User: How does this nanobody sit on its target, a tRNA-binding domain-containing protein?

Target: MNRLKERTDYETFQKLDIRIGRIISVDSFPEARKPAYKLKIYFGDDIGILNSSAQITNYKPEDLLGRLVVAVVNFPPKRVANFISQVLVLGSITKDGVKLLSVDEGAVPGDYVA

Starting design: QVQLQESGGGLVQAGGSLRLSCTTSGRISDIYAMSWFRQAPGEEREFVGAIFVEPSATYYADSVKGRFTISRDNAKNTFYLQMNSLKTEDTAVYYCAAIRRTDTIRLSNYRYWGQGTQVTVSS

Advisor: All structures and binding outcomes here are computed, not measured. Numbering runs sequentially along each chain, without an antibody scheme.

In the binder's CDR2, F52 rests on target I24, L65 and G66, flanked by binder P55 and Y59. CDR3 residues 104 to 106 follow target E62 to R67, making backbone hydrogen bonds. CDR1's Y32 meets target R22 and G66, and framework K65 forms a salt bridge with target D27.

User: Do the replacements F52->I, A57->S and D103->R make this binder stickier?

Advisor: F52 covers target I24, L65 and G66, a patch that A57 and D103 only graze. The variant is predicted to be less sticky. No reliable pose emerges, though losing the aromatic ring is a plausible cause. The starting design remains the current lead.

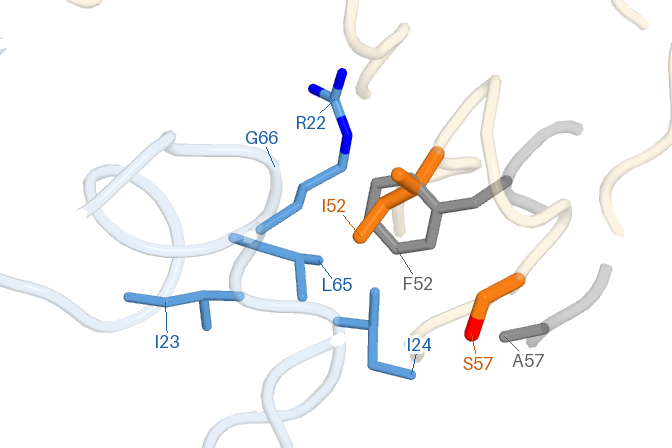
F52->I and A57->S near target I24, L65 and G66, with old side chains gray, new ones orange and target residues blue. The close-ups each come from a single predicted structure, whose polar contacts are dashed; the description keeps to bonds found in a majority of the models.

User: Would I regret ordering T102->P, T104->P and R106->G?

Advisor: T102 skims target R22 and L68. T104 and R106 hydrogen-bond to target E62's backbone, and R106 pairs with target D63. You probably would, as predicted binding gets worse. The pose is uncertain; the prolines may strain the loop, and glycine cannot keep the salt bridge.

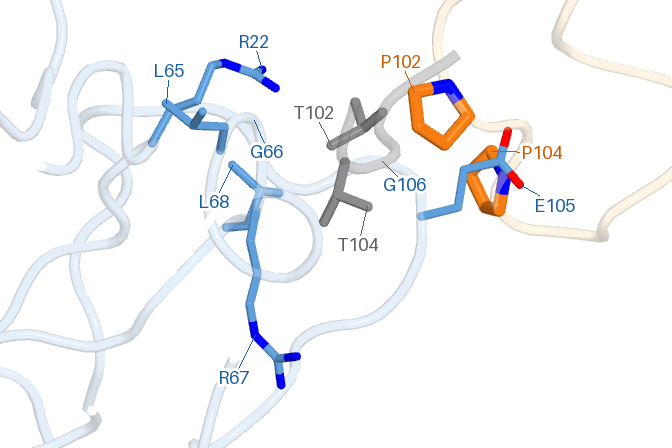
T102->P and T104->P laid onto the earlier pose, near target R22, R67 and L68.

User: Describe how T104->P alone binds compared with the current lead.

Advisor: T104 bonds to target E62's backbone and leans on target D63 and R67. The variant is predicted to bind more weakly, with no dependable pose. In this loop, proline's rigidity may not repay the lost hydrogen bond.

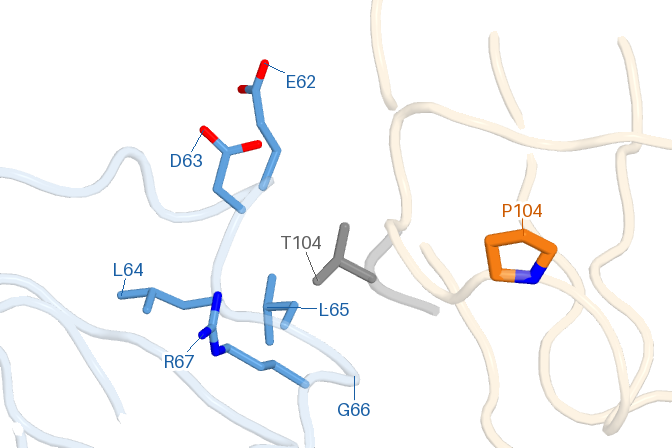
T104->P overlaid on the earlier pose, beside target E62, D63 and R67.

User: Is it true that R101->G, D103->R and I105->V would leave binding unaffected?

Advisor: R101 has no stable contact, D103 grazes target L65 and G66, and I105 lies against target E62 and L65. Binding is predicted to rise, so this becomes the current lead. G101's backbone now bonds to target R22, V105 keeps the backbone bond to target L65, and R103 hardly engages. Binder E54 also gains a hydrogen bond to target Y42. Glycine may let the loop settle closer, but no replacement can be credited alone.

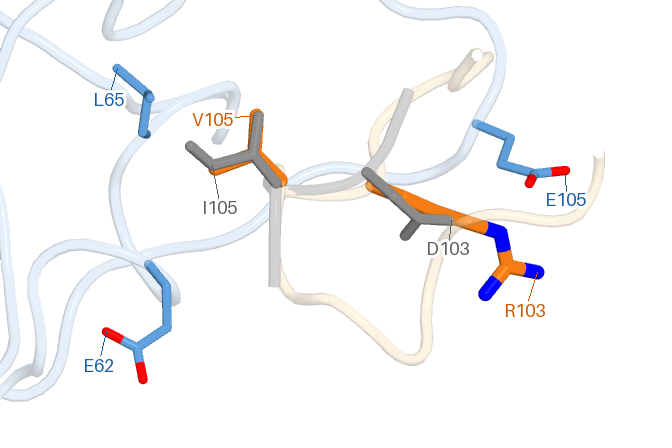
I105->V and D103->R with target E62, L65 and E105.

User: What is the expected effect of F52->V, P55->I and T102->E?

Advisor: F52 sits on target I24, L65 and G66, P55 on target Y42 and I49, and T102 on target L68 and E105. The set is expected to diminish binding greatly. No pose is trustworthy, but valine may underfill the ring's space, and glutamate may repel target E105.

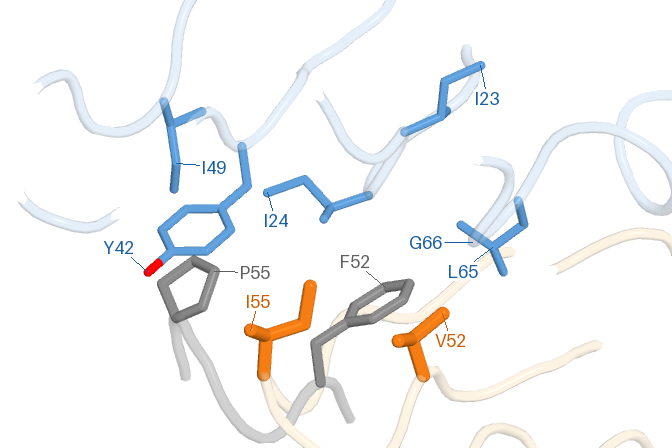
F52->V and P55->I near target I24, Y42, I49 and L65.

User: Are P55->I and Y59->H deleterious to binding?

Advisor: P55 touches target Y42 and I49, while Y59 contacts target S25, V26 and L65 and bonds to V26's backbone. The pair is predicted to be strongly deleterious. Without a credible pose, disturbed packing on both sides of binder F52 is only a guess.

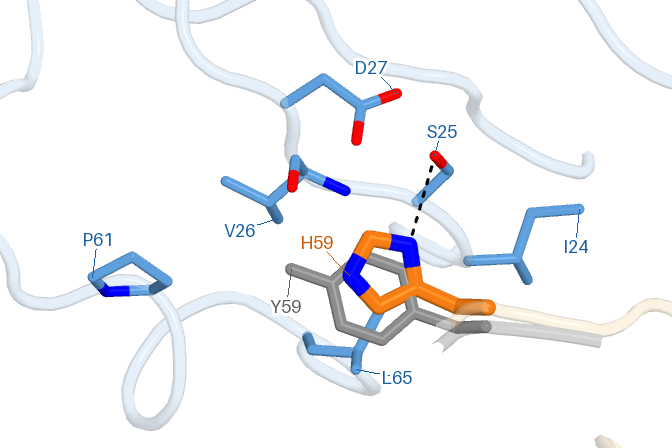
Y59->H beside target S25, V26 and L65.

User: Do E54->Y and G101->L make the binder stickier?

Advisor: E54 hydrogen-bonds to target Y42 near the like-charged target D45, and G101's backbone bonds to target R22. The prediction is far less sticky, with no settled pose. Either bulky side chain might crowd the interface.

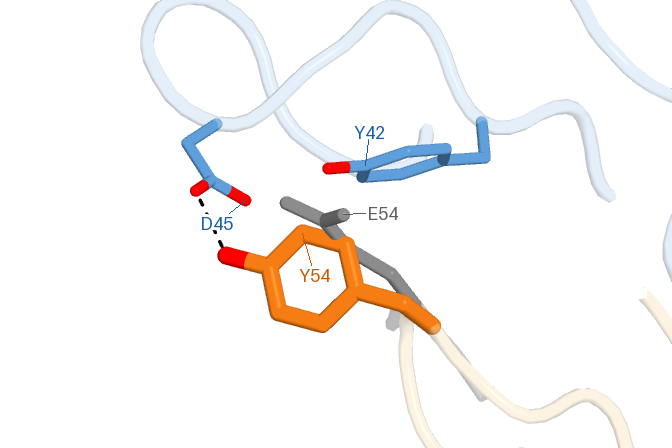
E54->Y with target Y42 and D45.

User: Is F52->I by itself something I'd regret ordering?

Advisor: F52 spreads over target I24, L65 and G66. Probably, since predicted binding gets much worse. No convincing pose remains, and this round isolates the replacement. A branched side chain apparently cannot stand in for a flat ring over the exposed backbone of a glycine.

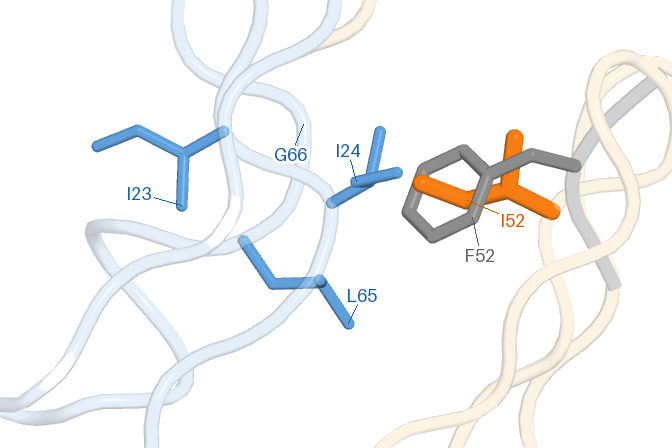
F52->I against target I24, L65 and G66.

User: How does a variant with P55->V and R106->Y compare with the current lead?

Advisor: P55 meets target Y42 and I49; R106 has a backbone bond to target E62 and a salt bridge to target D63. Modelled binding is weaker. V55 touches only target Y42, and Y106 rests on both acids without either bond. Binder E54 gains a salt bridge to target R22, but the losses in CDR3 may outweigh it.

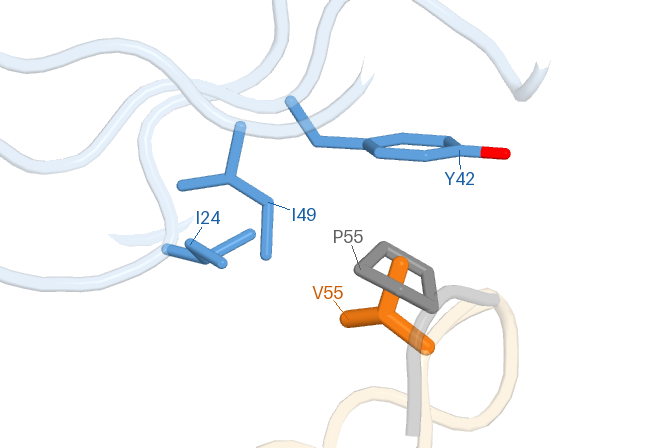
P55->V near target I24, Y42 and I49.

User: Would T104->P leave binding unaffected in the current lead?

Advisor: T104 still bonds to target E62's backbone and touches target D63 and R67. No, predicted binding rises, and the replacement is carried forward. P104 keeps the packing without the hydrogen bond. The same replacement hurt the starting design, so the intervening changes at binder positions 101, 103 and 105 may give the loop a shape that proline can stabilize.

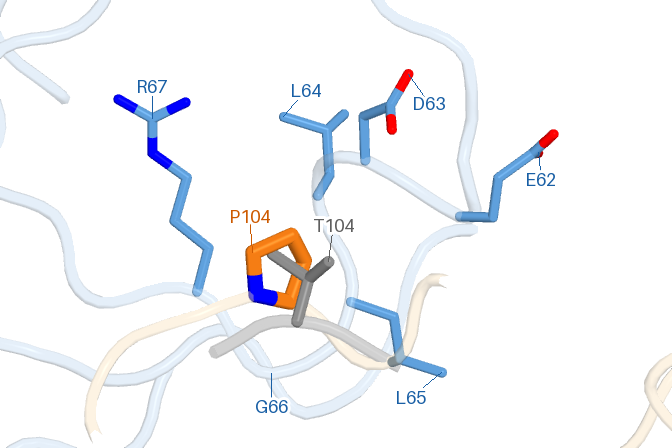
T104->P beside target E62, D63 and R67.

User: Briefly, what should I expect from P104->H?

Advisor: P104 nestles against target D63 and R67. Histidine is expected to diminish binding sharply. The binder cannot be placed reliably, perhaps because the loop loses proline's constraint and the larger ring fits poorly.

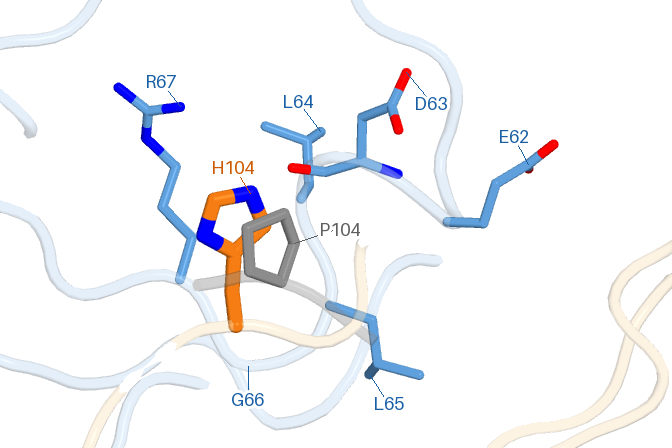
P104->H near target D63 and R67.

User: Is combining P55->V and Y110->I deleterious?

Advisor: P55 contacts target I24, Y42 and I49, while Y110 has no lasting contact. No, the pair is predicted to be advantageous and joins the current lead. V55 lies on target Y42 and I49, and I110 stays unengaged. Binder E54 trades its proximity to target D45 for a salt bridge with target R22. That may help, but the bridge also appeared in the weaker variant containing P55->V, and neither replacement is tested alone.

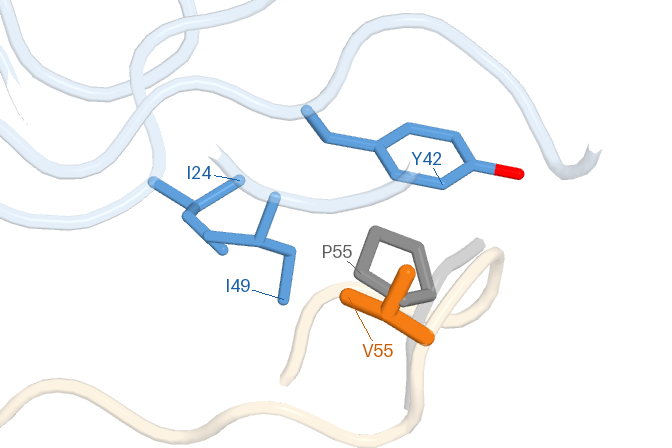
P55->V with target I24, Y42 and I49.

User: Do V55->I and R106->G make it stickier?

Advisor: V55 touches target Y42 and I49, and R106 forms a salt bridge with target D63. No, it is modelled as less sticky. I55 meets target I24 and Y42, and G106 makes a backbone bond to target E62. The salt bridges to target D63 and R22 both vanish, which may explain the drop.

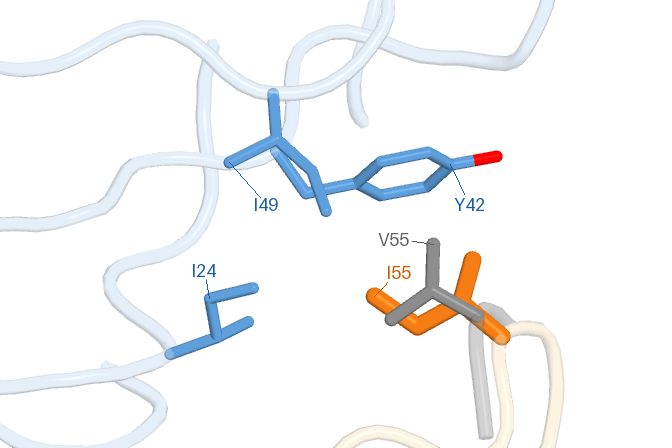
V55->I among target I24, Y42 and I49.

User: Would I regret ordering Y59->H with R106->P?

Advisor: Y59 lies along target S25, V26 and L65, and R106 pairs with target D63. Probably; computed binding gets much worse. H59 keeps tyrosine's contacts and P106 touches target D63 and R67, but the pose shifts and the salt bridges to target D63 and R22 are lost. Proline may reshape the loop, although Y59->H is also suspect, since both variants carrying it fare badly.

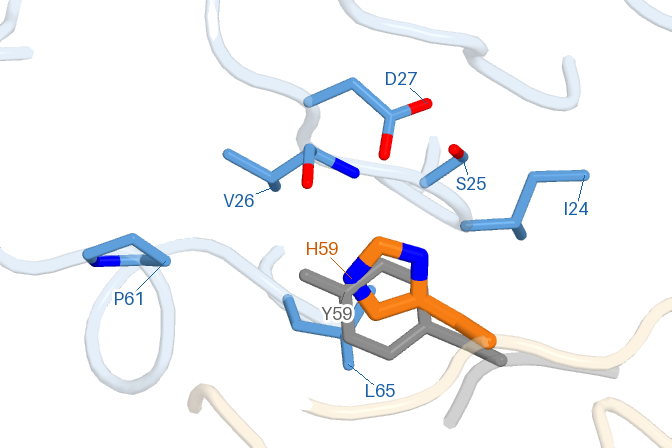
Y59->H alongside target S25, V26 and L65.

User: Describe how G101->K compares with the current lead.

Advisor: G101 bonds through its backbone to target R22. The variant is predicted to bind more weakly. K101 keeps that bond, but binder T102 loses its backbone bond to target L68, and binder P104 and R106 lose packing. Glycine probably permits a conformation that seats the rest of CDR3.

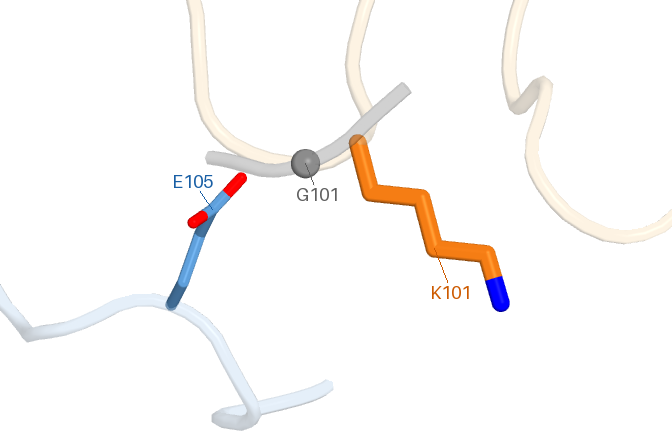
G101->K with target E105.

User: Is it true that E54->F, G101->Q and T102->L would leave binding unaffected?

Advisor: E54 and G101 both engage target R22, while T102 bonds to target L68's backbone and touches target E105. No, predicted binding drops steeply, leaving no clear pose. Losing glycine may contribute, as the previous round suggests, but the effects cannot be separated.

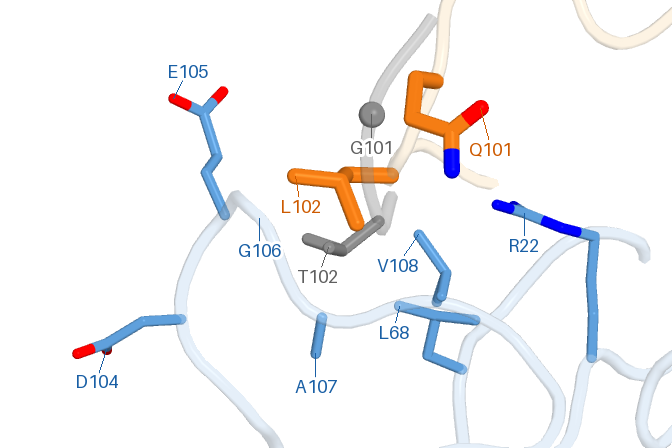
T102->L and G101->Q near target R22, L68 and E105.

User: What is the expected effect of E54->A, A57->Y and P104->R?

Advisor: E54 pairs with target R22, A57 brushes target I24, and P104 rests on target D63 and R67. Essentially no effect is expected, so the current lead stays. Y57 reaches target I24, S25 and K40, hydrogen-bonding to S25. R104 bonds to target D63's backbone but sits near positive target R67, and A54 gives up the salt bridge. Gains and losses may cancel.

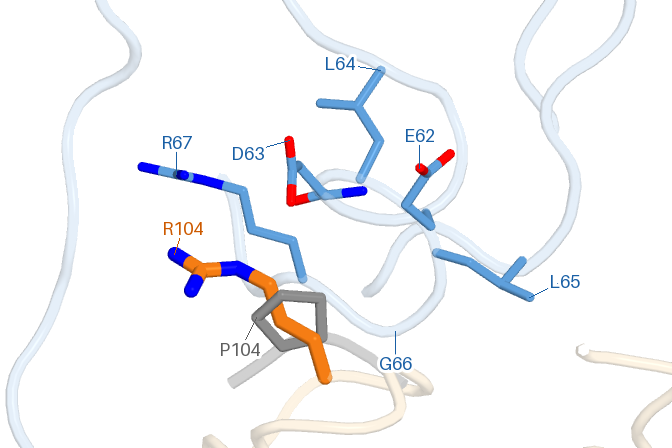
P104->R beside target D63 and R67.

User: Is F52->M deleterious?

Advisor: F52 now spans target R22, I24, L65 and G66. Yes, methionine is predicted to be deleterious. It retains only target I24 and L65, suggesting that a flexible chain covers this patch less fully than a ring.

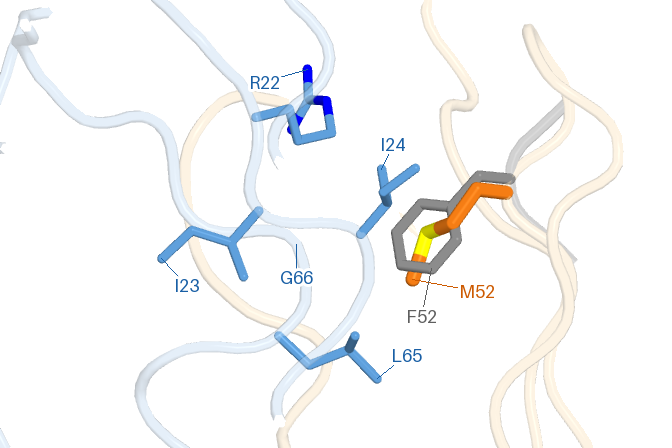
F52->M against target R22, I24, L65 and G66.

User: Do E54->D and T102->N make the binder stickier?

Advisor: E54 contacts target R22 and Y42, and T102 contacts target L68 and E105. No, it is predicted to be about equally sticky, and the current lead stands. The shorter D54 loses the salt bridge. N102 keeps the packing and exchanges the backbone bond with target L68 for a hydrogen bond to target V103's backbone, which may compensate.

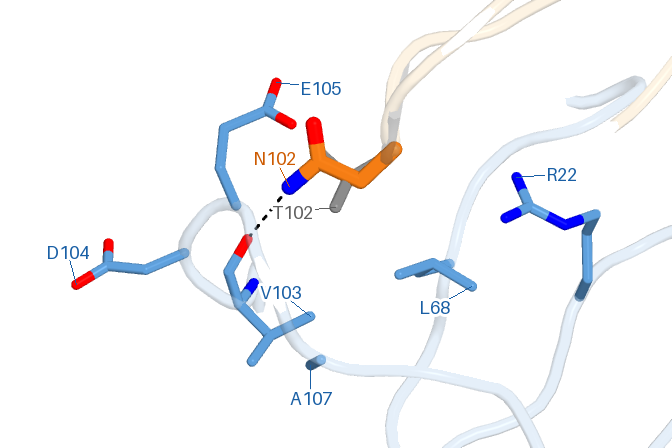
T102->N near target L68, V103 and E105.

User: Which design comes out best overall?

Advisor: It carries P55->V, R101->G, D103->R, T104->P, I105->V and Y110->I. It is predicted to bind far better than the start, with a confidently modelled interface.

Final design: QVQLQESGGGLVQAGGSLRLSCTTSGRISDIYAMSWFRQAPGEEREFVGAIFVEVSATYYADSVKGRFTISRDNAKNTFYLQMNSLKTEDTAVYYCAAIRGTRPVRLSNIRYWGQGTQVTVSS

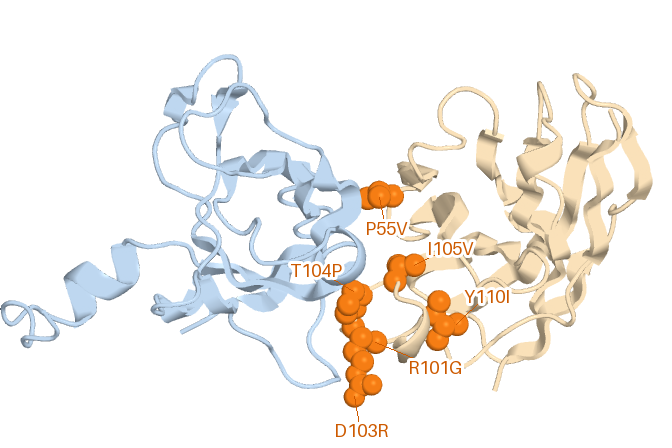
The final complex, with the target pale blue, the binder pale orange and side chains that differ from the start as orange spheres.

User: What does this target want from a binder?

Advisor: The predictions favor aromatic cover for the patch around target I24, L65 and G66. Binder F52 has the clearest support, since isoleucine and methionine each fall short alone. Binder Y32, F47 and Y59 add contacts around it, and a compact hydrophobic residue such as V55 suits target Y42 and I49.

In CDR3, they favor residues that appear to seat the backbone: glycine at 101, with T102 and V105 bonding to target L68 and L65. Proline at 104 helps in the remodelled loop but hurts in the original. Positive R106 complements target D63, and every variant replacing it fares worse, though always with other changes. Binder E54's salt bridge seems more negotiable, as variants lacking it can hold level.

The predictions argue against aliphatic residues at binder position 52, lysine at 101 and histidine at 104. From combined replacements only, they also caution against other long side chains at 101, isoleucine at 55 and histidine at 59.